Target, the Clp protease adapter protein ClpS from Nitrospirota: MTPLLLPDTRIESREDSQIEQIPLYKIIFLNDDVTTMDFVVKILILVFKREKMTAVRLMLDVHHNGSAVVDVMPLEQAEFRQQQTHSMARKAGYPLRCIIEPA

Starting binder, a nanobody: QVQLVESGGGLVQAGDSLRLSCAASGLTSSIILMGWFRQAPGREREFVASITRDGVTAYGTDSVKGRFAISRDNAKNTMYLQMNSLKPEDTAVYYCAANTRNSLNGRYDYWGQGTQVTVSS

Computed backbone of the complex, before any changes:
Amino acid sequence: MTPLLLPDTRIESREDSQIEQIPLYKIIFLNDDVTTMDFVVKILILVFKREKMTAVRLMLDVHHNGSAVVDVMPLEQAEFRQQQTHSMARKAGYPLRCIIEPA
Amino acid sequence: QVQLVESGGGLVQAGDSLRLSCAASGLTSSIILMGWFRQAPGREREFVASITRDGVTAYGTDSVKGRFAISRDNAKNTMYLQMNSLKPEDTAVYYCAANTRNSLNGRYDYWGQGTQVTVSS
């Protein structure tokens, strides 16, 4: 096997197994009085790659429950998607908050 | 403005089915989301189910989801709640609600008058 092409990406995960022993984190969206339902759906599709119907269902959960888990992933990936979410929201003028908690 | 009128409530026996209707009128094109809520005496109002214009649904609890089904006829501007296997704990005033404000804040800005559902054992 030639390990040459992706020599370092595993450093951040520590483990390369399909069971994944790396701790996972929940990404949680919070509702607010300004962010639109349509914007949340857009973020879930573009940043979190959710299918449209799933994105709408998750948005409804945020709307009705005040918050909802929208995805689960390793910490560094979660932090990246949180930053993307906040950056896009602030550029659009929305105070949307995305928090991260251990799964 | 939007007006909502519920119908279909009544007195039924445990195990029976009942279908509630909510007719919307006025500026119905402004409605983004419709939902059903219920309130039993002495209790806080409880989210039952909601549906988007495109038919995506959400339910308040797993027991409601397994027995209740929300649906919508956009041509008639009418929403329905099919309630099967009714139990005495489903006894409440059921309210139709509509959200026209697109804000992600849990609120519905138009409400019907409510229809009483009573389930006797």

The site combined a loop of ClpS, Asn31 to Thr36, with helical residues including Met37, Val40 and much of the stretch from Met53 to His64. The nanobody's CDR3 met the loop and nearby helices, while CDR1 and CDR2 lay around target Leu60. Residues are numbered sequentially along each chain, not by an antibody scheme. All structures and binding effects here were computed, not measured.

## Trial 1: Ile32 and Tyr108

With serine in place of Ile32 and tryptophan in place of Tyr108, the nanobody ranked far worse than the starting baseline. No reliable pose emerged. Ile32 in CDR1 had only grazed target Met37, whereas Tyr108 in CDR3 had packed against and hydrogen-bonded to target His64. Losing that bond may have mattered, but the changes were not separated.

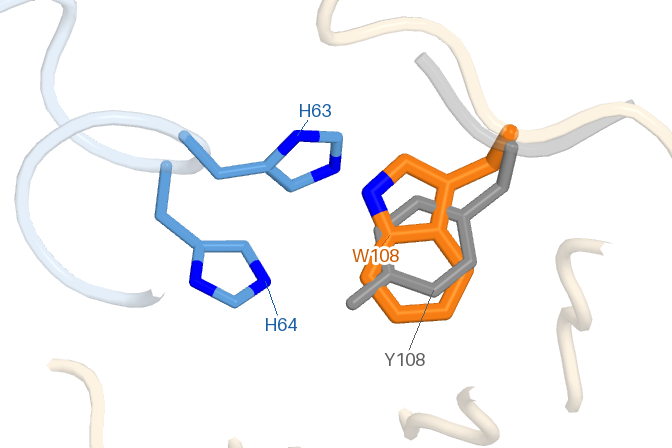
Tryptophan (orange) in place of Tyr108 (gray), overlaid on the earlier pose near target His63 and His64 (blue). Throughout, dashed lines are the polar contacts of just the one model drawn; the text follows the consensus of the predictions, so the two can differ.

## Trial 2: Leu104 and Tyr108

Phenylalanine in place of Leu104, with histidine in place of Tyr108, came out behind in the prediction. Leu104 in CDR3 had nestled among target Asn31, Val40, Met59, Val62 and His63, its backbone hydrogen-bonded to Asp32 and Thr35. Phenylalanine kept most of the packing but lost Met59 and those bonds. His108 merely brushed the target, and binder Asn102 lost its bond to target Asp38.

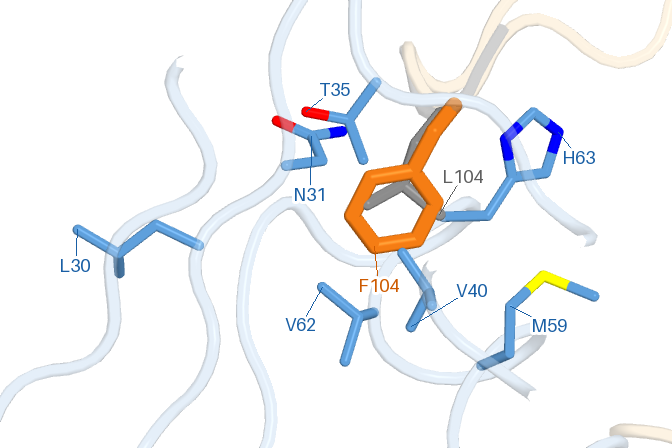
Phenylalanine in place of Leu104, among target Asn31, Val40, Met59 and His63.

## Trial 3: Val56

Aspartate in place of the binder's Val56 left the ranking about the same. This CDR2 valine had rested on target Met53, Val56 and Arg57; aspartate kept only the valine contact. A new salt bridge from binder Asp54 to target Lys52 may have compensated. The baseline stayed.

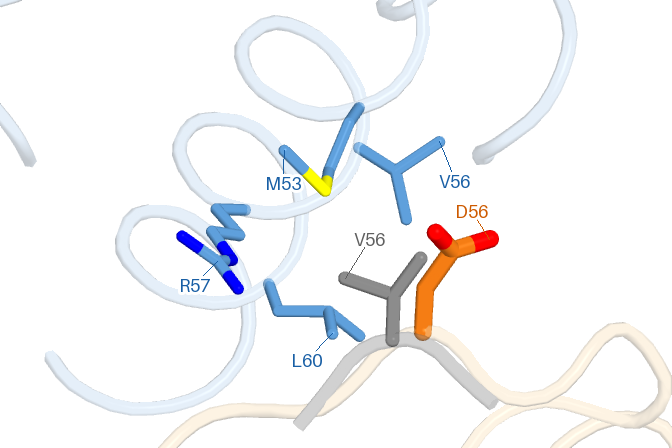
Aspartate in place of binder Val56, near target Met53, Val56 and Arg57.

## Trial 4: Leu104

Computed binding fell sharply with aspartate in place of Leu104. The complex had no dependable pose, plausibly because burying a charge beside target Val40, Met59 and Val62 costs it its contact with water.

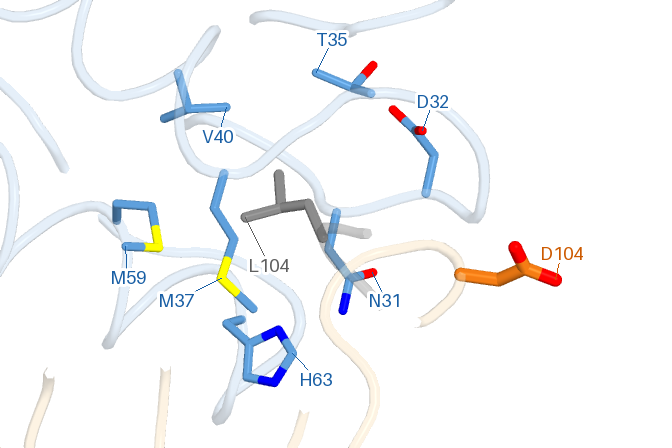
Aspartate in place of Leu104, overlaid on the earlier pose near target Val40, Met59 and His63.

## Trial 5: Val56 and Asn99

Leucine in place of binder Val56 and phenylalanine in place of Asn99 ranked far worse. Asn99 in CDR3 had lightly touched target Met37 and His63. Both replacements were bulkier, so crowding was possible, but the pose was too uncertain to tell.

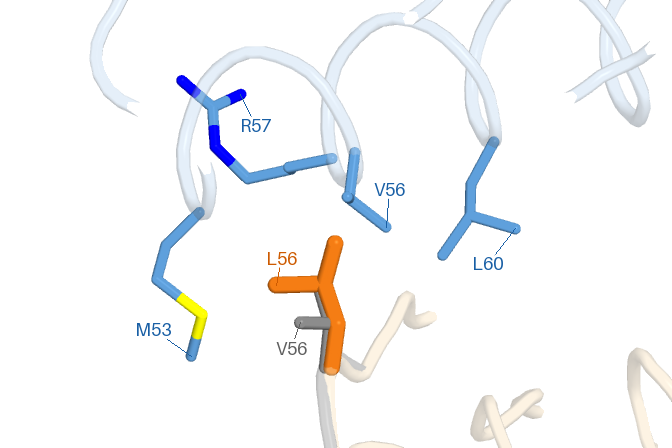
Leucine in place of binder Val56, overlaid on the earlier pose near target Met53, Val56 and Arg57.

## Trial 6: Ser103 and Leu104

Glycine in place of Ser103, together with valine in place of Leu104, was predicted to destabilize the complex greatly. The binder found no convincing position. Ser103 had only skimmed the target, but glycine could have loosened CDR3, and the shorter valine may have underfilled leucine's pocket.

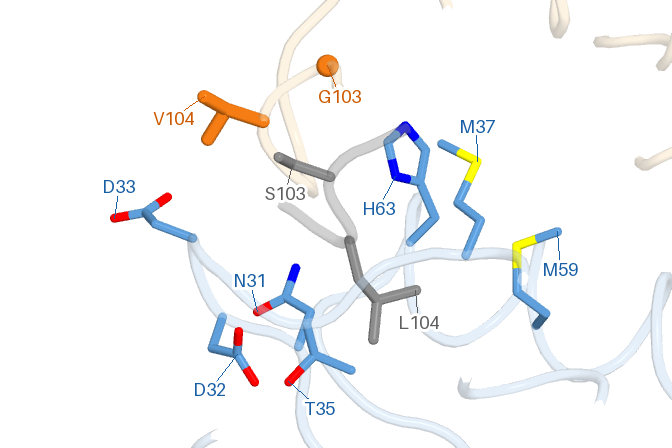
Glycine and valine in place of Ser103 and Leu104, overlaid on the earlier pose near target Thr35, Met59 and His63.

## Trial 7: Asn99 and Asn102

The design with leucine in place of Asn99 and proline in place of Asn102 ranked worse. Leu99 gained packing on target Met37. Pro102 kept the backbone-to-backbone bond with Met37 but lost asparagine's other hydrogen bonds, to Met37 and Asp38, and its packing on Thr36. Those losses may have outweighed the gain.

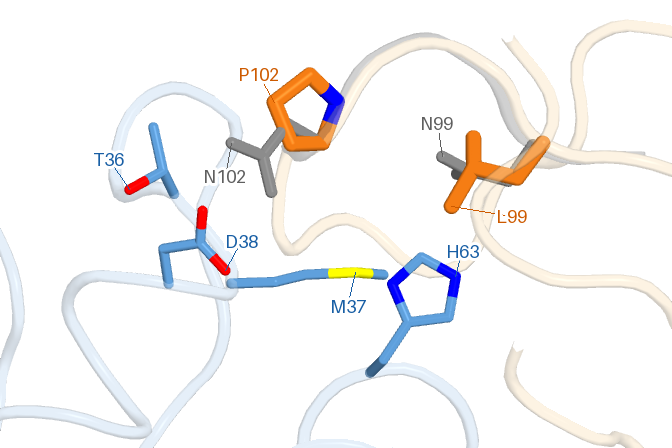
Leucine and proline in place of Asn99 and Asn102, near target Thr36, Met37 and Asp38.

## Trial 8: Ile32

Leucine in place of Ile32 made little difference to computed binding, and the baseline stood. A faint touch on target Met37 gave way to no lasting contact, suggesting that the touch had contributed little.

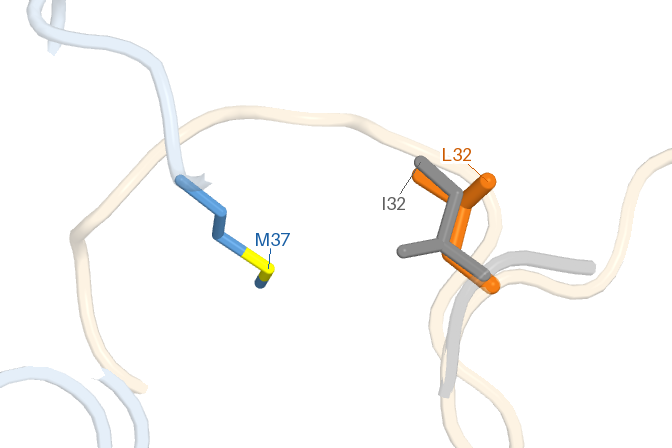
Leucine in place of Ile32, near target Met37.

## Trial 9: Leu104

Glycine in place of Leu104 came out far behind in the prediction. No trustworthy pose remained. Although glycine could in principle make the same backbone bonds, it offered nothing to fill the pocket, which pointed to the side chain as an anchor.

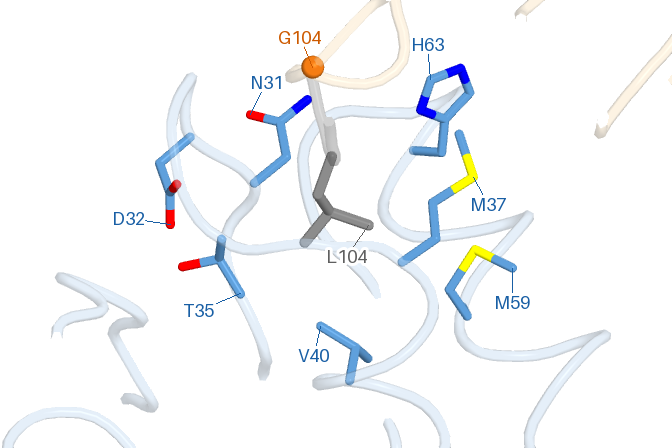
Glycine in place of Leu104, overlaid on the earlier pose near target Val40, Met59 and His63.

## Trial 10: Leu33

With asparagine in place of Leu33, computed binding dropped steeply. This CDR1 leucine had packed against target Leu60, and the variant could not be placed reliably. A polar amide was probably a poor partner for that hydrophobic surface.

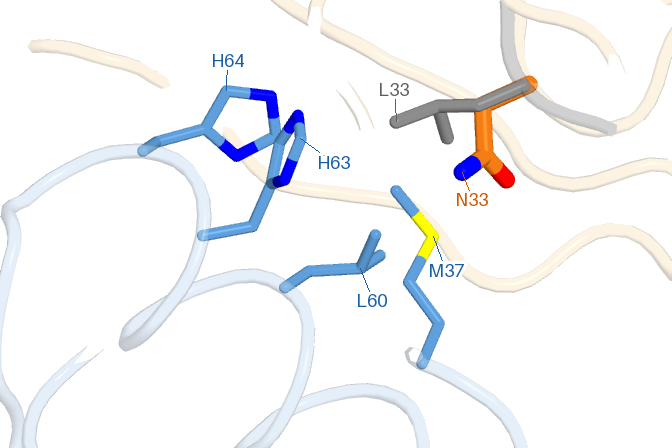
Asparagine in place of Leu33, overlaid on the earlier pose near target Met37 and Leu60.

## Trial 11: Ser103 and Gly106

Histidine in place of Ser103 and tyrosine in place of Gly106 ranked far worse. The pose became uncertain. Gly106 had hydrogen-bonded through its backbone to target His63, a close approach that may have left no room for a ring, though the histidine could also have contributed.

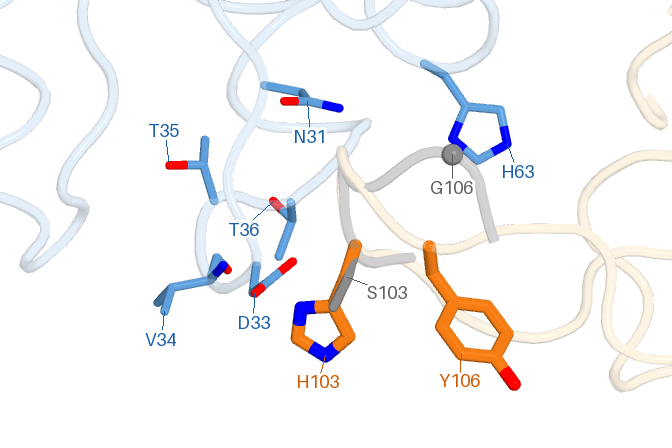
Histidine and tyrosine in place of Ser103 and Gly106, near target Asp33, Thr35 and His63.

## Trial 12: Asn105

Aspartate in place of Asn105 was predicted to destabilize the complex severely. Asn105 in CDR3 had packed on and hydrogen-bonded to target Asp33; the variant had no credible pose. Aspartate preserved the shape but replaced a hydrogen-bond donor with a negative charge, which Asp33 probably repelled.

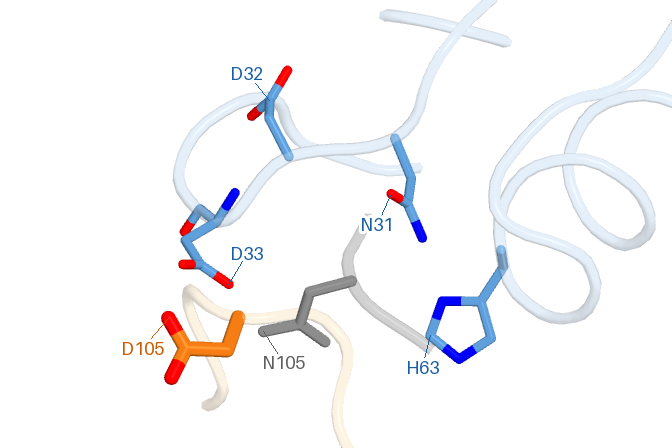
Aspartate in place of Asn105, overlaid on the earlier pose near target Asp32 and Asp33.

## Trial 13: Asn99

Aspartate in place of Asn99 ranked far better and became the baseline. Asp99 still grazed target Met37 but no longer His63, and binder Leu104 added packing on target Thr35. These small shifts did not explain so large a gain; an indirect effect on the shape of CDR3 was one possibility.

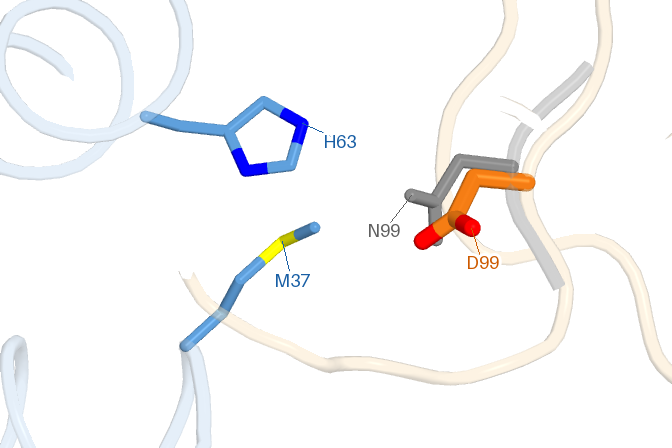
Aspartate in place of Asn99, near target Met37 and His63.

## Trial 14: Leu33

Phenylalanine in place of Leu33 fell far behind the Asp99 baseline in the prediction. Leucine had fitted against target Met37 and Leu60, while phenylalanine gave no reliable pose. Since asparagine had also fared badly, the position appeared to need leucine's shape as well as its hydrophobicity.

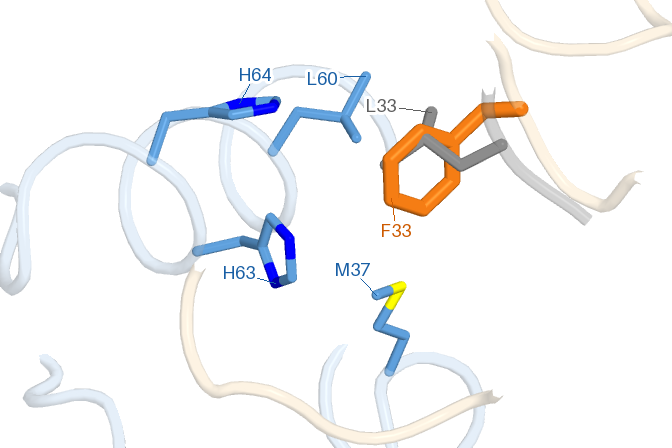
Phenylalanine in place of Leu33, near target Met37 and Leu60.

## Trial 15: Val56 and Leu104

Computed binding went down sharply with phenylalanine in place of binder Val56 and methionine in place of Leu104. Phe56 traded target Arg57 for Lys52. Met104 kept the backbone bonds and swapped packing on target Thr35 for Met37, while binder Asn105 lost its bond to target Asp33. That loss may have mattered, but neither change could be singled out.

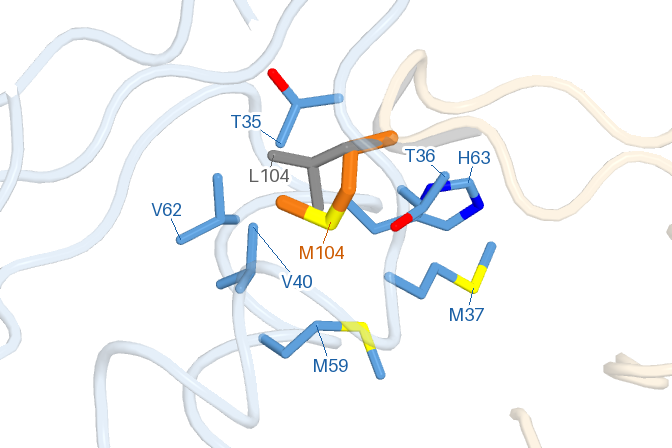
Methionine in place of Leu104, among target Met37, Val40, Met59 and His63.

## Trial 16: Asn102

Tryptophan in place of Asn102 ranked far worse. It packed on target Thr36 and Asp38 and kept the backbone-to-backbone bond with Met37, but lost asparagine's other hydrogen bonds. Binder Ser103 exchanged a bond to target His63 for one to Asp33, and Leu104 lost its packing on Thr35. As with proline, a small polar side chain seemed hard to replace here.

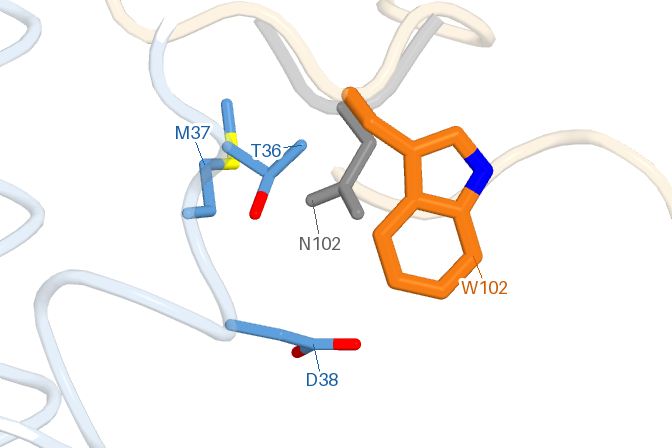
Tryptophan in place of Asn102, beside target Thr36, Met37 and Asp38.

## Trial 17: Asn102 and Tyr108

Phenylalanine in place of Asn102, paired with histidine in place of Tyr108, came out far behind in the prediction. No pose could be trusted. Phenylalanine could not supply asparagine's side-chain hydrogen bonds, and histidine had previously lost tyrosine's hold on target His64, so both may have contributed.

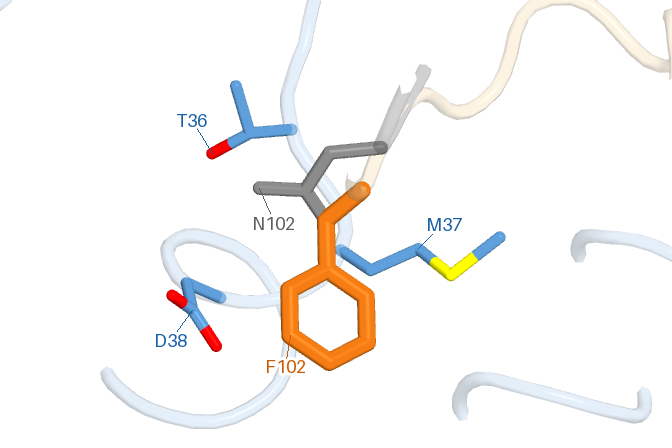
Phenylalanine in place of Asn102, near target Thr36, Met37 and Asp38.

## Trial 18: Ser103 and Leu104

Tyrosine in place of Ser103 and phenylalanine in place of Leu104 ranked far better, and both were kept. Phe104 retained all of leucine's contacts and also reached target Met37 and Leu96. Tyr103 only brushed the target and gave up serine's backbone bond to His63. Binder Thr52 left target Leu60, and Asn102 lost one bond to Met37.

Fuller pocket packing was a plausible reason for the gain, but neither change was tested alone. Phe104 had ranked worse in trial 2, alongside His108 and without Asp99 or Tyr103, so its surroundings appeared to matter.

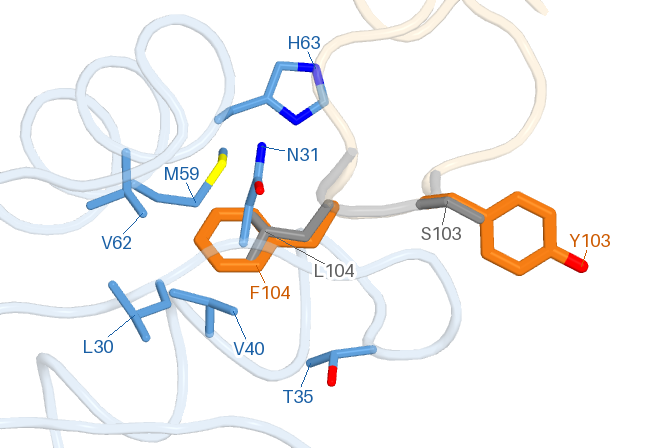
Tyrosine and phenylalanine in place of Ser103 and Leu104, near target Thr35, Val40, Met59 and His63.

## What ClpS wants from a binder

The best design carried Asp99, Tyr103 and Phe104, and ranked far better than the start, with a confidently predicted interface: QVQLVESGGGLVQAGDSLRLSCAASGLTSSIILMGWFRQAPGREREFVASITRDGVTAYGTDSVKGRFAISRDNAKNTMYLQMNSLKPEDTAVYYCAADTRNYFNGRYDYWGQGTQVTVSS

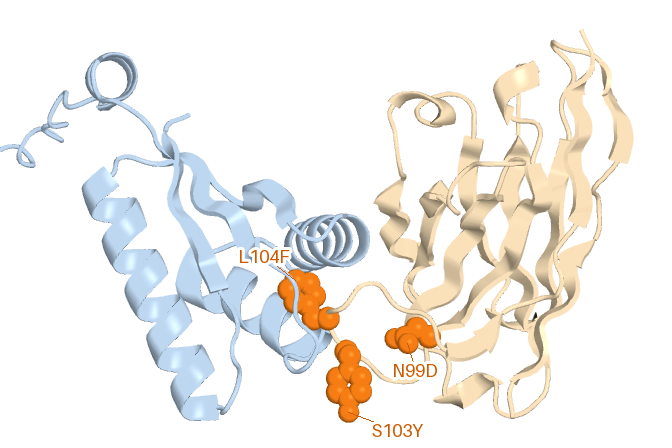
The final complex, with ClpS in pale blue, the nanobody in pale orange and the changed side chains as orange spheres.

The predictions favored a substantial hydrophobic anchor at binder position 104, leucine or, in the right context, phenylalanine, with its backbone bonded to target Asp32 and Thr35. Around it, they favored polar partners: Asn102 for target Met37 and Asp38, Asn105 for Asp33, Gly106's backbone for His63, and Tyr108 for His64. Binder Arg107 also formed a salt bridge with Asp33 in the final model. Leu33 suited target Leu60, and aspartate was favored at 99 for reasons the contacts left unclear.

Binder positions 32 and 56 tolerated leucine and aspartate respectively, without gain. The predictions argued against glycine or aspartate at 104, a negative charge at 105, asparagine or phenylalanine at 33, and a bulky ring at 102.